Nanobody design against a Mycobacterium SnoaL-like domain protein

Target, a SnoaL-like domain protein from Mycobacterium: MQQYTPDVEYVEHAAGTMRGRDEVLAWIRKTMSTFPGSHMVAFPALWSVIDEPTGRIICELDNPMKDPGDGTVISATNITILTYAGDGLWCRQEDIYNPLRFVRAAMKWCKKAEQLGTLDEDAARWMRQYGGDK

Starting nanobody, numbered sequentially rather than by an antibody scheme: QVQLQESGGGLVQAGGSLRLSCAASGNIYDVFLIGWYRQAPGKEREFVAGILLSLPILADSVKGRFTISRDNAKNTVYLQMNSLKPEDTAVYYCAAQEIAPLFRYWGQGTQVTVSS

All structures and binding outcomes here are computed predictions, and none has been checked by experiment.

1. What happens when the nanobody takes L33D in CDR1, L53P in CDR2 and P101S in CDR3? Prediction: Binding diminishes sharply. In the template, here the starting design, L53 lies against target S48, I50 and I57, P101 meets target F43, and L33 grazes target G88 and W90. The variant has no reliable placement on the target. Lost nonpolar contact may be responsible, but no single mutation can be blamed.

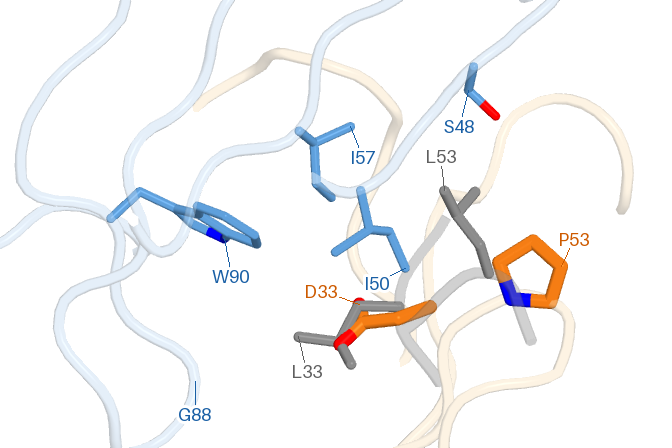
L53P and L33D laid onto the template's pose near target S48, I50, I57, G88 and W90, with old side chains gray, new ones orange and target residues blue. The close-ups each come from a single predicted structure, whose polar contacts are dashed; the text counts only contacts that most of the models share.

2. How does P101F fare by itself? Prediction: The score is essentially unchanged, so the template stays. The ring keeps proline's contact with target F43 and reaches target Y10, I28, T31 and M32, while its backbone hydrogen-bonds to target Q3. Binder R104, however, loses its hydrogen bond to the target G88 backbone. More contact need not mean a better design.

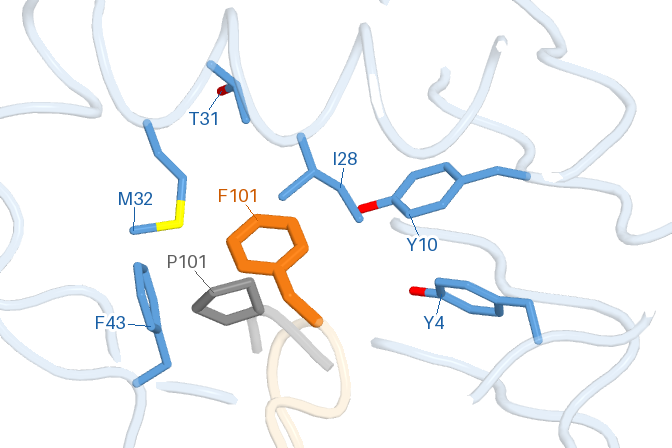
P101F with target Y10, I28, T31, M32 and F43.

3. What does L55F do in CDR2? Prediction: It is inferior by the score and is dropped. Both side chains rest on target I50 and E52, so the contacts do not explain the decline. Leucine's shape may suit this spot better than a flat ring.

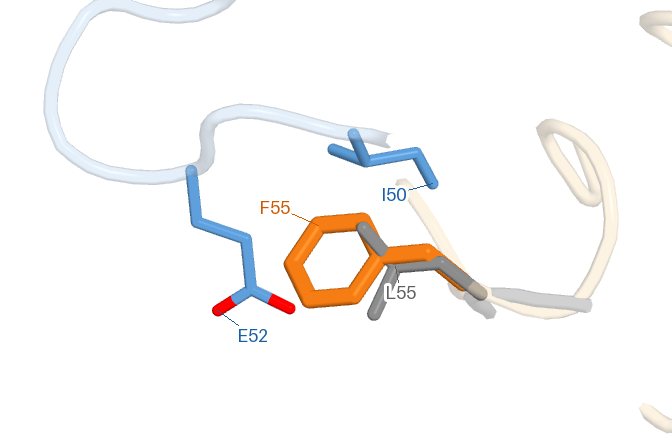
L55F beside target I50 and E52.

4. What follows from shortening a CDR2 side chain with L52V? Prediction: Binding diminishes, and leucine stays. Valine still touches target I57 and W90, but being shorter and branched closer to the backbone, it may fill the space between them less well.

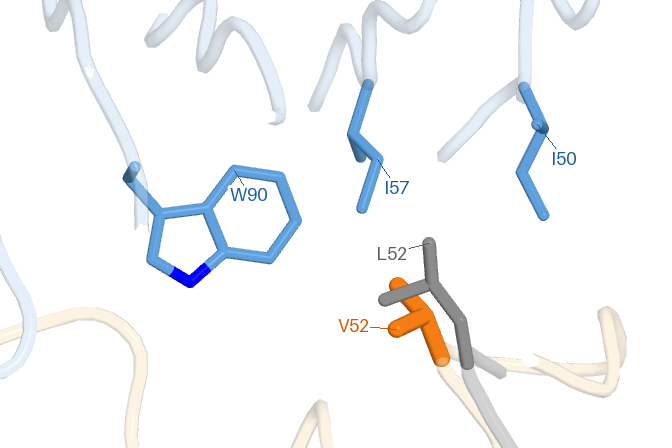
L52V with target I50, I57 and W90.

5. How do L33V, L53M and the CDR3 mutation R104K fare together? Prediction: The variant is far inferior by the score. No dependable complex emerges to show what becomes of L53's packing on target S48, I50 and I57, or R104's hydrogen bond to target G88. Each mutation keeps its residue's general chemistry, yet the set is rejected.

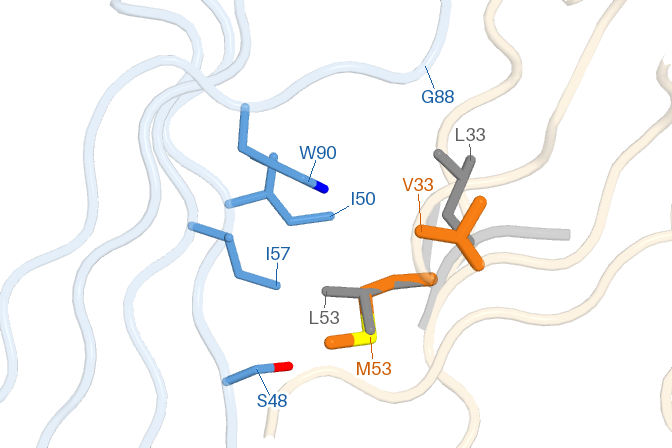
L53M and L33V near target S48, I50, I57, G88 and W90.

6. What about R104K alone? Prediction: The score holds about level, and the template is retained. Arginine leans on target Q3 and hydrogen-bonds to the target G88 backbone, whereas lysine only brushes target Q2 and Q3. That bond seems dispensable, which suggests that round 5 owes its decline to L33V, L53M or the combination.

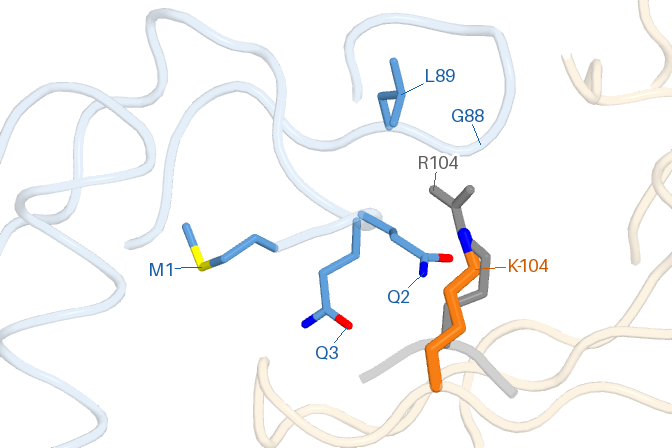
R104K near target Q2, Q3 and G88.

7. What comes of F32W, L52F and L102H, one in each CDR? Prediction: The trio greatly diminishes binding and is discarded. In the template, all three positions press on target W90, with F32 and L52 also meeting target I57, and L102 target Q3 and Y4. The variant's pose is uncertain. Larger or more polar side chains may disrupt this cluster, though their effects cannot be separated.

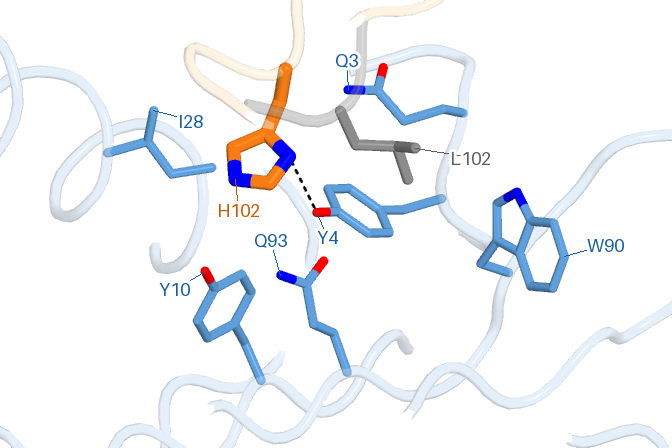
L102H with target Q3, Y4 and W90.

8. How does L33R affect the design? Prediction: It is far inferior by the score, so leucine remains. L33 only skims target G88 and W90, yet arginine leaves no credible bound pose. Such light contact does not explain the loss. Leucine may instead support the nanobody's own loops, a possibility that also fits rounds 1 and 5.

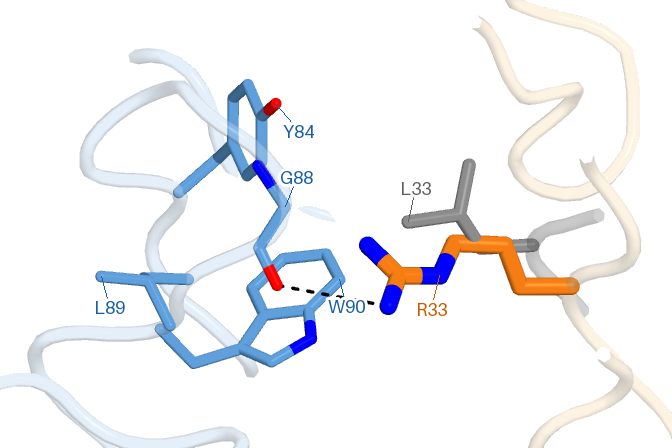
L33R near target Y84, G88 and W90.

9. What is the effect of L55E? Prediction: Binding diminishes steeply, and the mutation is dropped. Leucine lies against target I50 and E52, while the glutamate variant cannot be placed with confidence. A negative charge is probably a poor neighbour for both the nonpolar I50 and the acidic E52.

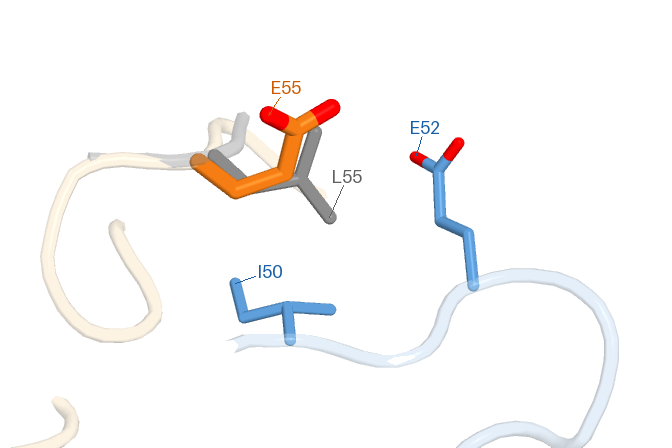
L55E beside target I50 and E52.

10. Where does L52R leave the design? Prediction: It falls far below the template by the score and is set aside. Leucine's contacts with target I57 and W90 give way to an unresolved binding mode. Burying a charge there is likely costly, and together with L52V this suggests that both size and nonpolar character matter.

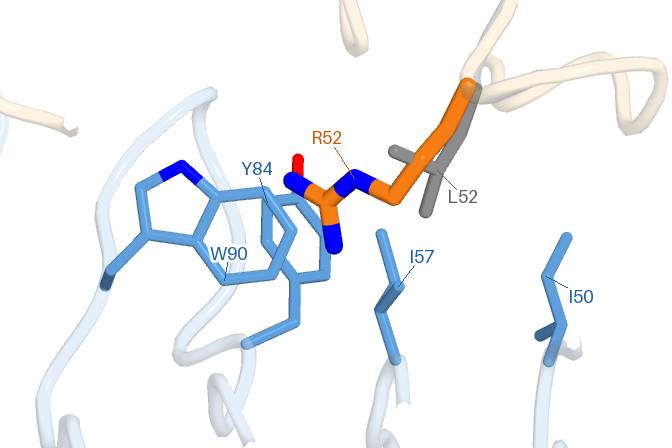
L52R laid onto the template's pose, with target I50, I57, Y84 and W90.

11. What happens when L55N joins I99L and A100T in CDR3? Prediction: The combination strongly diminishes binding and is not kept. Originally, L55 meets target I50 and E52, I99 meets target C59 and L61, and A100 meets target F43. The variant yields no trustworthy pose. Added polarity at largely nonpolar contacts is a plausible cause, but no mutation is isolated.

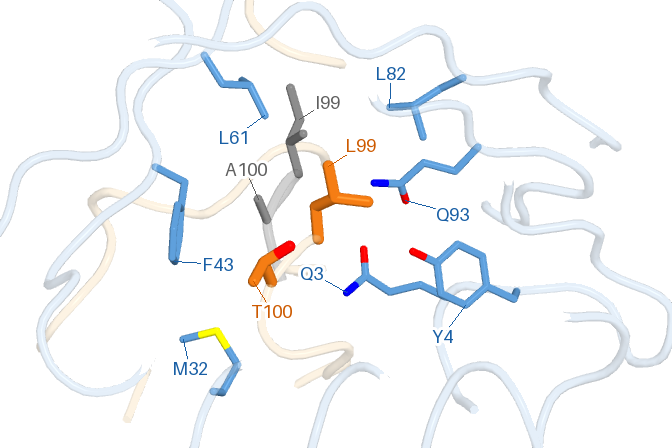
I99L and A100T near target F43, L61 and L82.

12. How does the CDR1 mutation D30E perform with L53M and P101N? Prediction: The set is inferior by the score, and the template stands. D30 hardly reaches the target loop from A42 to A45, whereas E30 rests on it and hydrogen-bonds to the F43 backbone. M53 keeps leucine's partners. N101 loses proline's contact with target F43, and binder L102 trades packing on target Q3 for I28. The losses may outweigh the gains, but each mutation's share is unknown.

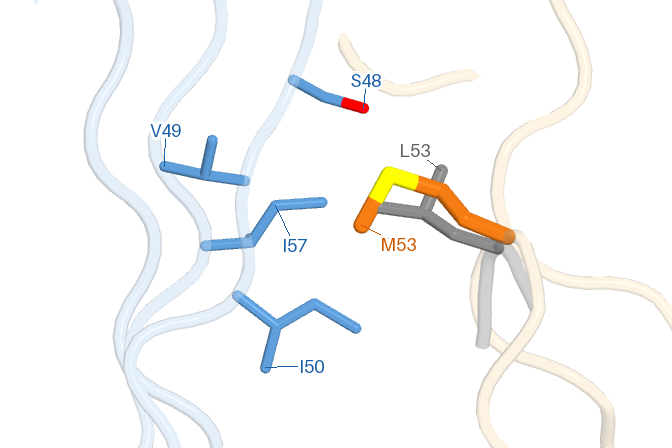
L53M with target S48, V49, I50 and I57.

13. What does I57V do in the nanobody's CDR2? Prediction: It boosts binding, and the variant becomes the template. Valine touches target Y84 just as isoleucine does. Elsewhere, binder L52 gains contact with target I50 and Y84, and binder D30 hydrogen-bonds to the target A45 backbone. Removing one methyl group may let the nanobody settle more closely.

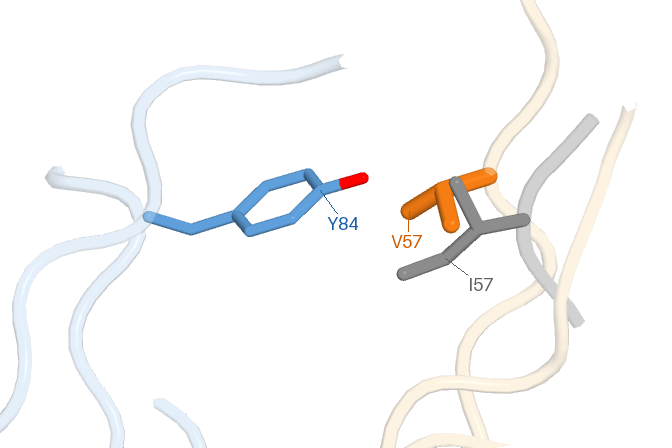
Binder I57V beside target Y84.

14. How do L55E, A59K and R104L fare on this template? Prediction: They are far inferior by the score and are left behind. K59, in CDR2, turns alanine's faint contact with target D87 into a salt bridge. L104 keeps contact with target Q3 but cannot make arginine's hydrogen bond to target G88. E55 sits close to the like charge of target E52, and binder L52 loses target I50 and Y84. Given round 9, L55E is the likeliest cause.

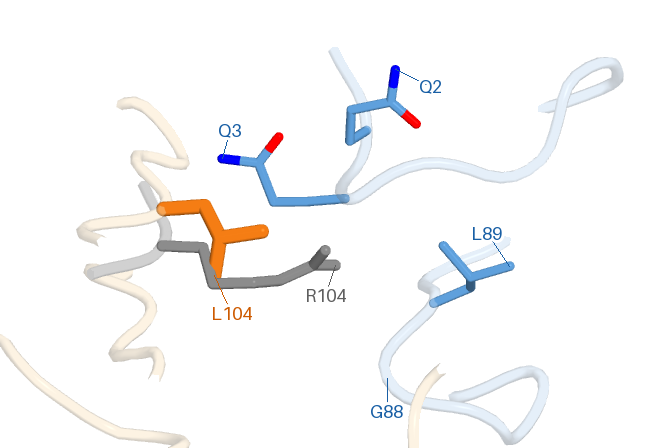
R104L near target Q2, Q3 and G88.

15. What difference does S54T make in CDR2? Prediction: The score barely moves, and serine stays. Serine has no consistent target contact, and threonine's extra methyl only grazes target I50, apparently too lightly to matter.

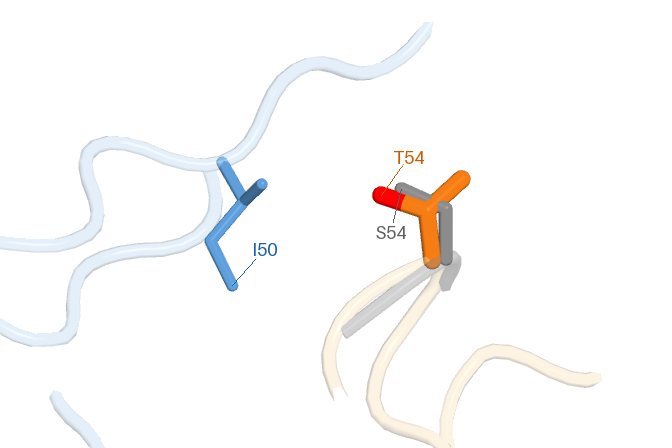
S54T near target I50.

16. What results from removing a charge with D30N? Prediction: The variant is superior by the score and takes over as the template. Aspartate touches target P44 and hydrogen-bonds to the target A45 backbone. Asparagine keeps both and adds a bond to the target F43 backbone, although binder R104 loses its bond to target G88. An amide can both donate and accept hydrogen bonds, which probably suits this exposed backbone.

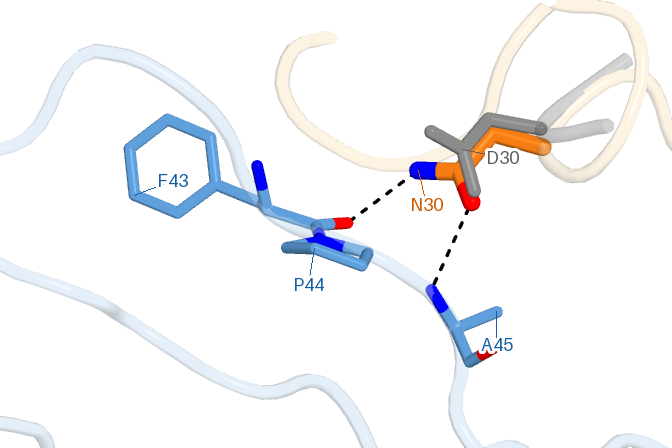
D30N with target F43, P44 and A45.

17. What do F32I, I99V and R104T do together? Prediction: They boost binding, and all three enter the template. I32 keeps target W90 but gives up phenylalanine's contacts with target I57 and L82. V99 keeps target L82 and releases target C59. T104 hydrogen-bonds to target Q3, which arginine only leans on, while binder L102 loses its backbone bond to Q3. Smaller side chains may ease the fit, but the contacts do not clearly explain the gain, and no mutation earns individual credit.

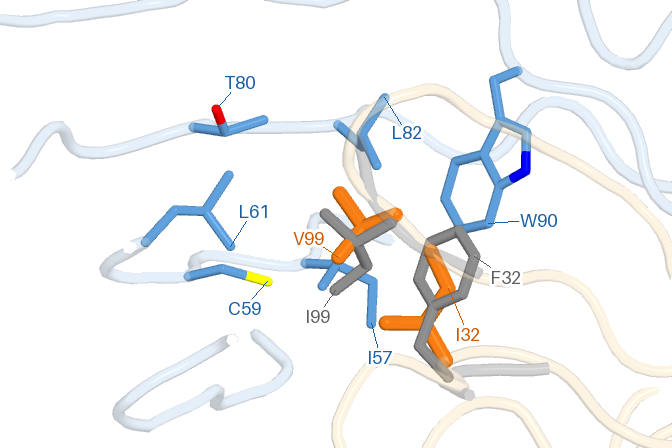
I99V and F32I with target I57, C59, L82 and W90.

18. How does L53F fare? Prediction: It diminishes binding, so leucine is kept. Both residues cover target S48, V49, I50 and I57, and binder Y29 even gains contact with target A45. The contacts leave the decline unexplained, though the ring may fit this strand surface less comfortably.

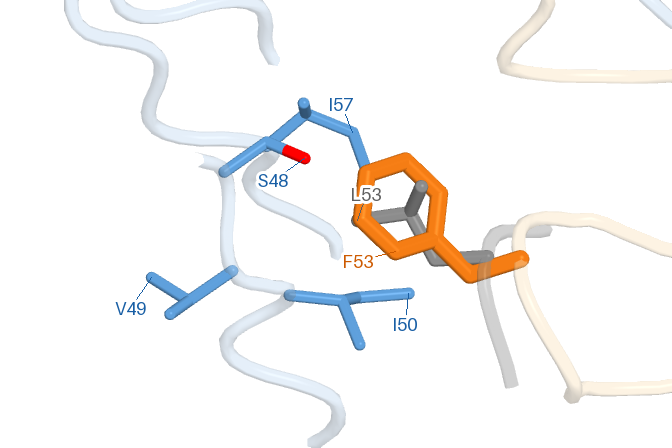
L53F with target S48, V49, I50 and I57.

The best design comes from round 17 and carries D30N, F32I, I57V, I99V and R104T. It is far superior to the start by the score, and its interface is predicted with confidence.

Final nanobody: QVQLQESGGGLVQAGGSLRLSCAASGNIYNVILIGWYRQAPGKEREFVAGILLSLPVLADSVKGRFTISRDNAKNTVYLQMNSLKPEDTAVYYCAAQEVAPLFTYWGQGTQVTVSS

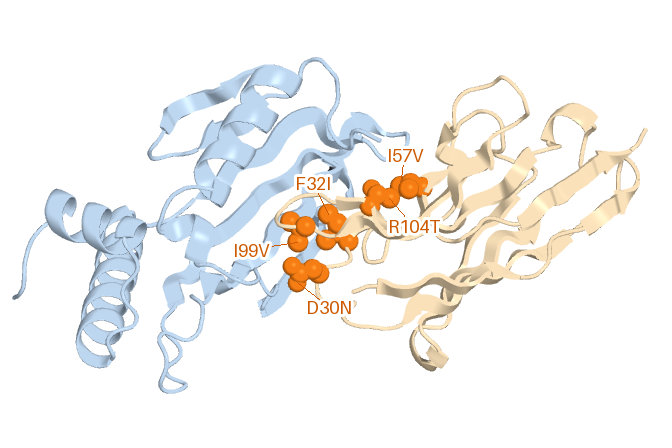
The final complex, with the target pale blue, the nanobody pale orange and side chains that differ from the start as orange spheres.

The predictions favor a nonpolar core of moderately sized side chains. Binder L52, L53 and L55 cover the target surface around I50 and I57, and leucine leads every alternative tried at those positions. Binder V57 meets target Y84, while binder I32, V99 and L102 gather around target W90 and L82, and binder A100 touches target F43 and L61.

Around this core, the predictions favor neutral hydrogen-bonding groups: binder N30 for the target F43 and A45 backbone and, with less direct evidence, binder T104 for target Q3. Binder Q97 bonds to target G88 and W90, and framework F47 and W106 meet target D87 and M1 respectively, though these three positions are never varied.

The predictions also favor keeping binder L33, despite its slight contact. They weigh against arginine at binder positions 33 and 52, glutamate at 55 beside target E52, valine at 52, and phenylalanine at 53 or 55. On this target, a close fit appears to count for more than added bulk or extra contacts.